Designing a minibinder against a HigA family antidote protein

An isoleucine in a loop near the target's N terminus stood out at this site, offering a hydrophobic foothold beside helices rich in glutamate. The target was the addiction module antidote protein, HigA family, from endosymbiont GvMRE of Glomus versiforme, and the binder was a 64-residue minibinder.

Target sequence: MKTTNKQEKFVVKPIHPGTILREEILIPRDISPQELADALQVSKEQIKWVCEERADITPDLAARLAFYFGSSVELWLNLQLSYEEELAKAKMETIKKQITPYKAKPESLKHAPTR

Starting binder: QSEPTEEEAQREVIYLIARIIFRRLRTGALSRADAVEQLRRISSSPKFGEAARRLYEELERALQ

Computed backbone of the complex, before any changes:
Amino acid sequence: MKTTNKQEKFVVKPIHPGTILREEILIPRDISPQELADALQVSKEQIKWVCEERADITPDLAARLAFYFGSSVELWLNLQLSYEEELAKAKMETIKKQITPYKAKPESLKHAPTR
Amino acid sequence: QSEPTEEEAQREVIYLIARIIFRRLRTGALSRADAVEQLRRISSSPKFGEAARRLYEELERALQ
Repeated sequence: MKTTNKQEKFVVKPIHPGTILREEILIPRDISPQELADALQVSKEQIKWVCEERADITPDLAARLAFYFGSSVELWLNLQLSYEEELAKAKMETIKKQITPYKAKPESLKHAPTR
Repeated sequence: QSEPTEEEAQREVIYLIARIIFRRLRTGALSRADAVEQLRRISSSPKFGEAARRLYEELERALQ
């Protein structure tokens, strides 16, 4: 949903992992997005879009960042997850108006996994 | 497994996010009320409990 935020959305936007990459990693080290893209062997557009908060950190990018900067992969995955959790929670009020919770059917119960 | 690494990554996430929040508060890009709301949302995650609580305490002291 990209159209617009209404009163049921955030007053303050969740912090995108690109904010962390730009402000806490690249700027302090004087690394440009272009230099990073070259070092990671990914497209300049991918790094630019992440830094502009327009693209996700993918699992592949998380691994490259972790290896290059000497961090855990979990750091980047958790930054992305935290951002996505906030987005999902903010969407819940709208979704509750659109769909109805699952109601089990007798046939579905026969196939339910133990986990 | 990577249990110590996972806990370290969770603490680092909270720390990095807090640095952004405090920077925006200090520069006027974020009001006190909005900073508290943003931190409250993050601290409601079960995996950040203790670290998030400490950040709340620090934020409230900074906002007096």

Every structure and binding effect described here was a computational prediction, not a measurement.

That isoleucine was the target's I15. At the outset, the binder's first helix lay across it and the target's I20, L75 and L79, while the second helix ran beside the target's loop at V12. Each design below was built from the current lead and compared with it, and all edits were to the binder.

1. Following I to L at position 42 and K to L at position 47, the complex was predicted to be more stable. Position 42, in the second helix, only grazed the target either way. In the following loop, K47 had brushed the target's N78, L81 and E85, whereas L47 settled against L81 and S82. The binder's F48 also reached S82, though its I17 left I15. New nonpolar contact plausibly helped, but neither edit was tested alone. This design became the current lead.

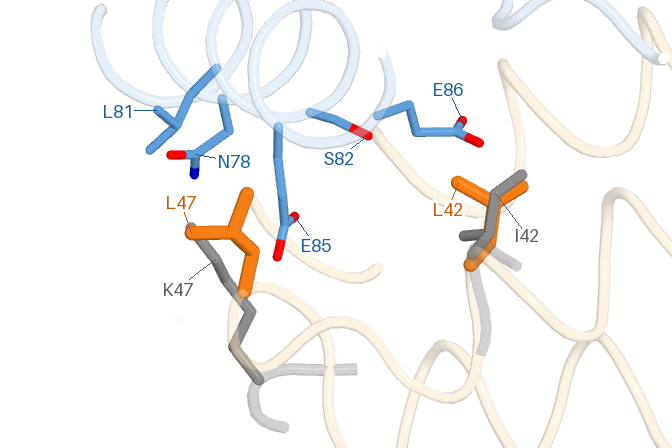
K to L at position 47 and I to L at position 42 near the target's L81, S82 and E86, with old side chains gray, new ones orange and target residues blue. Here and below, any dashes link polar atoms that lie close in one sampled model; a bond that most other predictions lack is treated as absent in the text.

2. The mutant with S to H at position 45 was classed as affinity-reducing by prediction, and was dropped. This loop serine had hydrogen bonded to the target's E85. Histidine kept the bond and added contact with the same glutamate, so the contacts did not explain the decline.

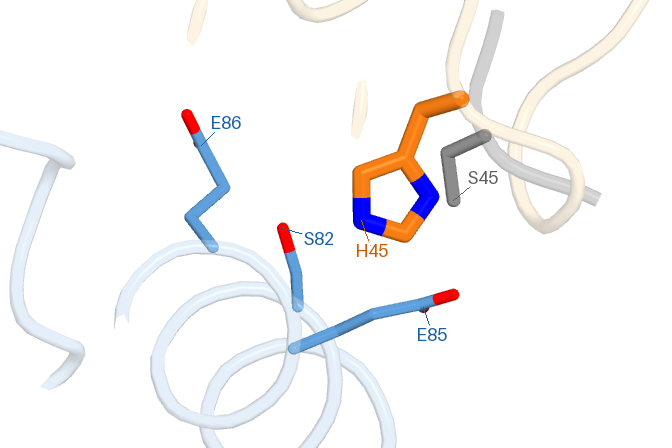
S to H at position 45, with the target's S82, E85 and E86.

3. Two edits were made in the first helix: R to F at position 19 and R to D at position 23. The computed outcome for binding was a steep decline, with no reliable placement of the binder. R19 had formed a salt bridge with the target's E24, and R23 with E23 and E24. Removing both positive charges and adding a negative one probably suited this acidic patch poorly.

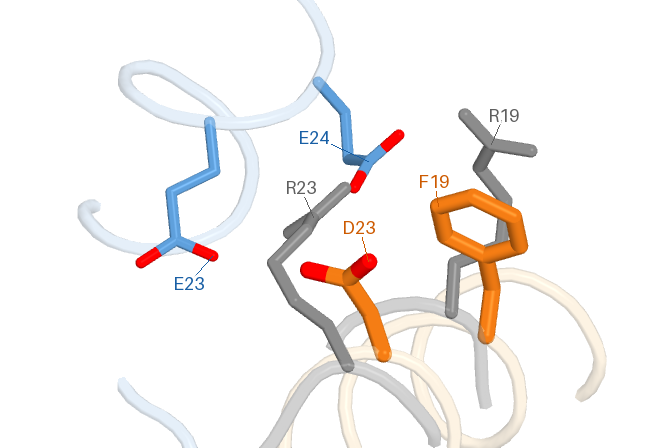
R to D at position 23 and R to F at position 19, with the target's E23 and E24.

4. Versus the current lead, the variant with L to K at position 16 was predicted to be the weaker binder. L16, in the first helix, had rested against the target's I20, E24 and L75. Lysine lost L75 and formed no salt bridge with E24, suggesting that a hydrophobic side chain fitted better here despite the nearby acid.

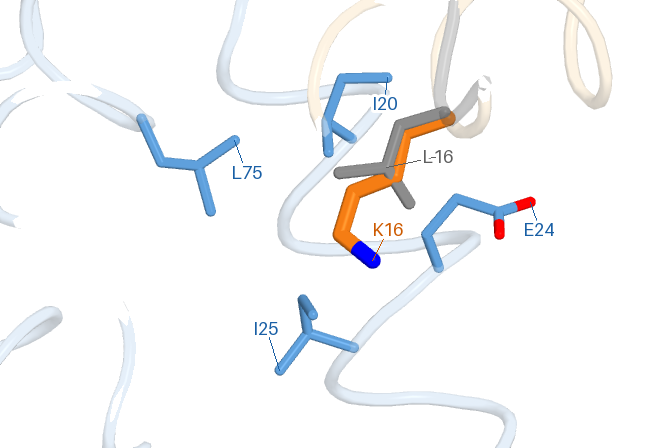
L to K at position 16, with the target's I20, E24 and L75.

5. After R to Y at position 19 and R to T at position 41, the modelled complex was far less stable, and its arrangement was uncertain. R41, in the second helix, had hydrogen bonded to the backbone of the target's V12 and paired with E86. Neither replacement could supply a salt bridge, so charged anchors on both helices were probably lost together.

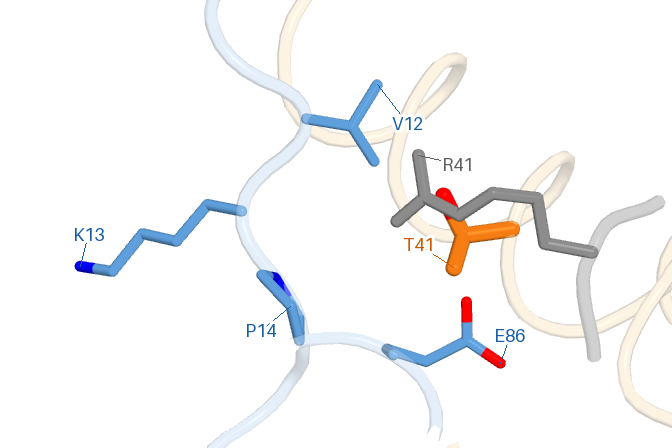
R to T at position 41, with the target's V12, K13, P14 and E86.

6. The A to T edit at position 9 was predicted to be affinity-enhancing. Alanine, early in the first helix, had scarcely reached the target's S72 and L75. Threonine sat against E74 and L75, and its slightly larger, branched side chain probably filled spare room. This design became the current lead.

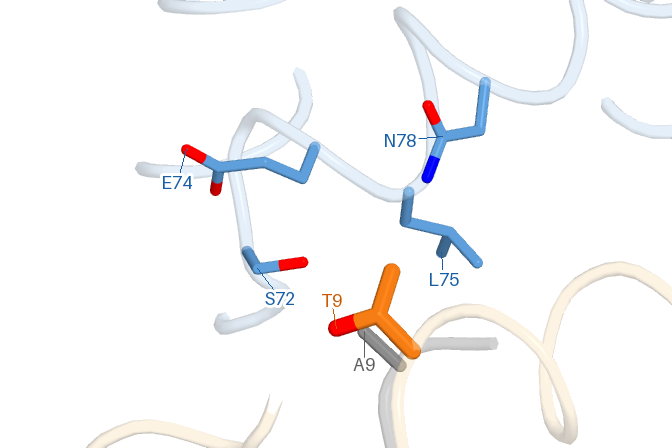
A to T at position 9, with the target's S72, E74 and L75.

7. The binder next received I to Q at position 17 and S to A at position 44, and predicted binding declined. Position 44 made no lasting target contact either way. In the first helix, Q17 traded isoleucine's contact with the target's L79 for contact with I15 and a hydrogen bond to S82. Elsewhere, the binder's V13 left L75, Q38 left I15, and S45 lost its bond to E85. Those losses may have outweighed the gain, and the lead stayed.

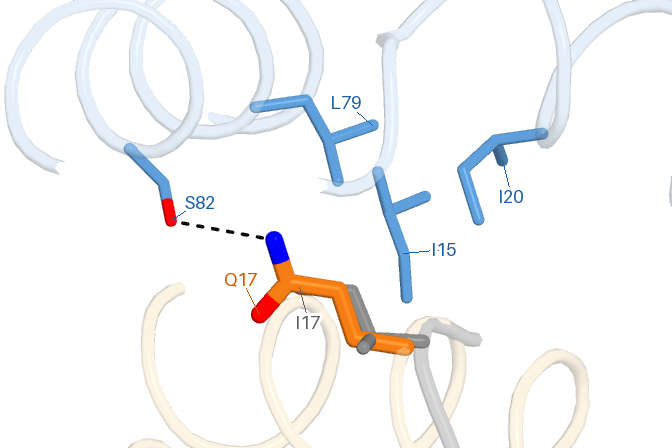
I to Q at position 17, with the target's I15, L79 and S82.

8. Against the current lead, the variant with E to Q at position 6 was expected to bind about equally well, and it was not kept. Neither residue, at the start of the first helix, held a steady target contact, which probably explained why removing the charge mattered little.

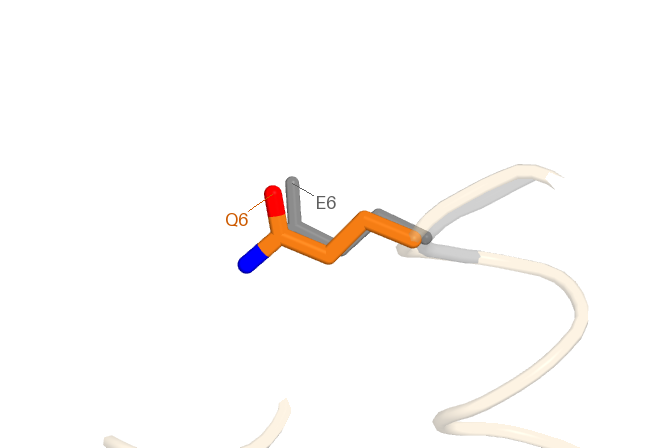
E to Q at position 6, with no target residue near enough to draw.

9. With E to H at position 12, L to Q at 16, R to Q at 23 and R to S at 41, the complex was predicted to be much less stable. No dependable binding geometry emerged. The binder's E12 and L16 had both touched the target's L75, while R23 and R41 had supplied salt bridges. Hydrophobic and charged contacts were disturbed at once, so no single edit could be blamed.

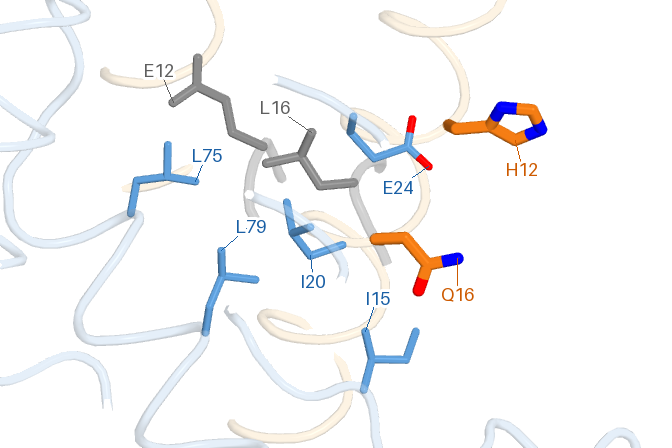
L to Q at position 16 and E to H at position 12, with the target's I20, E24 and L75.

10. The mutant with P to L at position 46 came out affinity-neutral in the prediction, leaving the lead unchanged. The loop proline had lightly touched the target's E85 and K89. Leucine, which unlike proline has a backbone NH, made a backbone hydrogen bond to E85, but this brought no evident benefit.

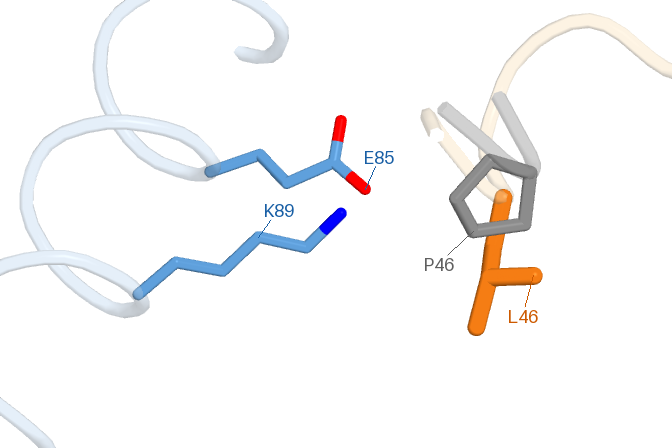
P to L at position 46, with the target's E85 and K89.

11. Four edits were made together: R to M at position 19, I to V at both 20 and 21, and R to A at 41. The predicted outcome for binding was a decline. M19 and A41 gave up the salt bridges to the target's E24 and E86. The shorter V20 kept the target's I15 and T19 but lost its I20, E23 and E24, while V21 hardly reached I15. Poorer coverage and lost charge pairing could both have contributed.

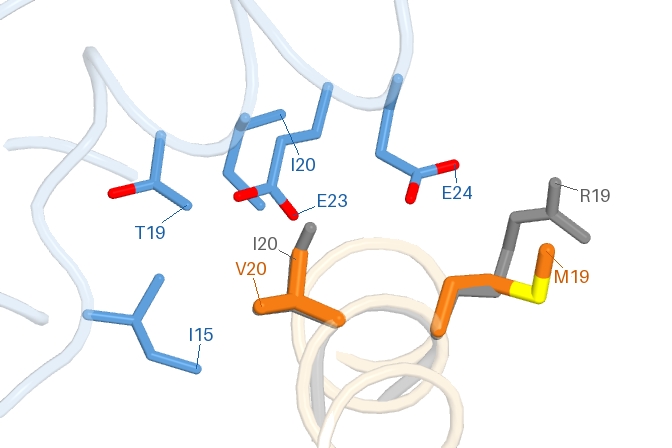
I to V at position 20 and R to M at position 19, with the target's I15, T19, I20, E23 and E24.

12. Beside the current lead, the variant with Y to R at position 15 was modelled as a similarly good binder, and was set aside. Although in the first helix, neither side chain engaged the target steadily. Extra positive charge apparently offered little without a partner.

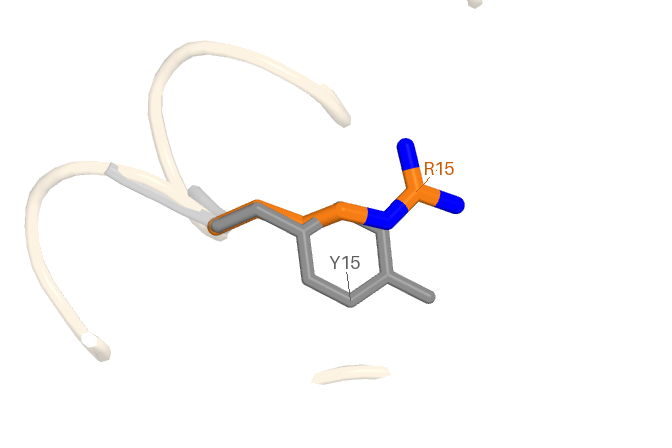
Y to R at position 15, with no target residue within drawing range.

13. Following I to A at position 14, I to Q at 17, A to E at 29 and F to L at 48, the computed complex was more stable. Positions 14 and 29 stayed clear of the target, and L48 touched S82 more lightly than phenylalanine had. Q17 again reached the target's I15 and hydrogen bonded to S82, but unlike in design 7 it also kept L79. Its value may therefore have depended on its neighbours, though no edit was isolated. The design became the current lead, despite the binder's R24 approaching the target's like-charged R22.

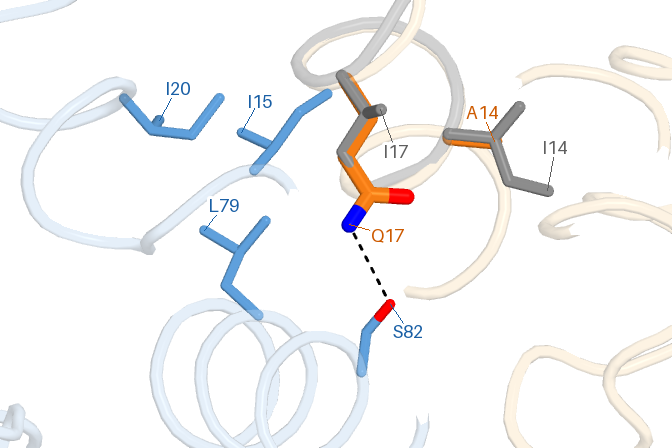
I to Q at position 17 and I to A at position 14, with the target's I15, L79 and S82.

14. The mutant with R to K at position 19 and I to R at position 21 was predicted to be strongly affinity-reducing. K19 kept the salt bridge to the target's E24 but lay less closely against it. R21 retained I15, added V12 and hydrogen bonded to the K13 backbone. Meanwhile the binder's T9 lost a hydrogen bond to S72, V13 left L75 and Q17 left L79. The bulky arginine may have displaced the helix, although the lysine could not be excluded as a cause.

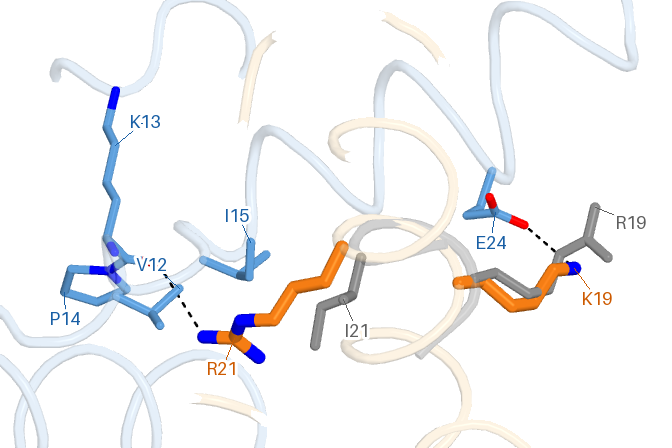
I to R at position 21 and R to K at position 19, with the target's V12, K13, I15 and E24.

15. The binder was given T to M at position 9, I to N at 20, E to V at 37 and P to W at 46. Modelled binding declined. M9 lost the target's S72 and L75. N20 hydrogen bonded to E23 and E24 but abandoned I15 and T19, and the binder's R23 lost its bridge to E23. V37 gained firmer contact with the target's V12, and W46 with E85, yet these additions apparently did not repay the losses along the first helix.

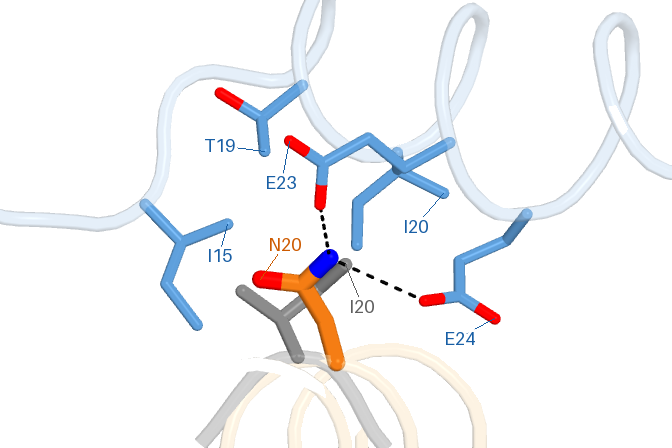
I to N at position 20, with the target's I15, T19, I20, E23 and E24.

16. Versus the current lead, the variant with E to S at position 12 and L to F at position 30 was predicted to bind about as well, and was not adopted. S12 loosened the contact with the target's L75, while F30, in the loop between the helices, covered V12 as leucine had. The binder's Q38 swapped its hydrogen bond from the K13 backbone to E86, and T9 lost its bond to S72. Any gains and losses seemed to balance.

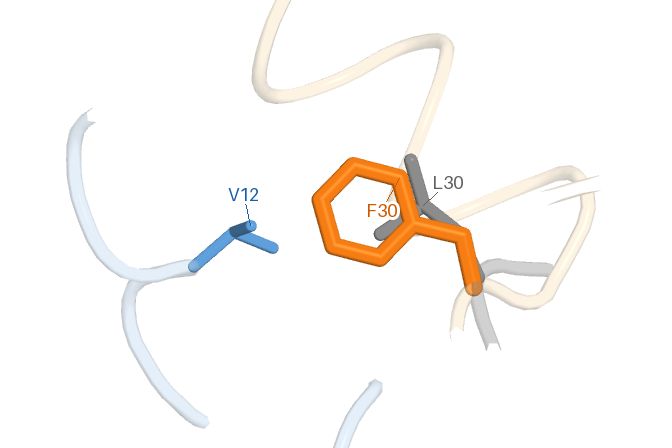
L to F at position 30, with the target's V12.

Design 13, carrying forward the edits of designs 1 and 6, was the best overall. It was predicted to bind far better than the starting binder, with a confidently modelled interface.

Final binder: QSEPTEEETQREVAYLQARIIFRRLRTGELSRADAVEQLRRLSSSPLLGEAARRLYEELERALQ

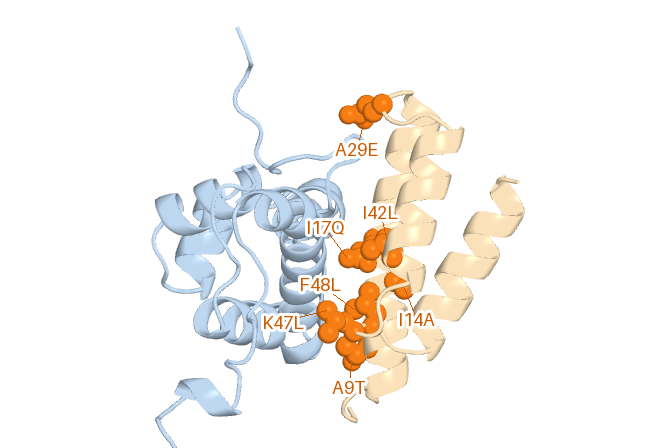
The whole final complex, with the target pale blue, the binder pale orange and side chains that differ from the start as orange spheres.

The predictions favored a first helix with hydrophobic V13, L16, I20 and I21 covering the target's I15, I20, L75 and L79. At its edge they preferred threonine to alanine at binder position 9, beside S72, E74 and L75. Glutamine at 17 could reach S82, but succeeded only in a design that preserved its L79 contact.

Around this core, the favored designs kept R19 and R23 facing the target's E23 and E24, and R41 linking the V12 backbone to E86, although these arginines were only ever replaced alongside other edits. The binder's L30, D34 and Q38 lined the V12 loop, while S45 bonded to E85 and L47 lay against L81.

The predictions argued against lysine at 16, histidine at 45, and combinations that removed the arginines or put smaller, polar or charged residues at 20 and 21. Additional hydrogen bonds did not reliably help, especially when hydrophobic contact was lost in the same design.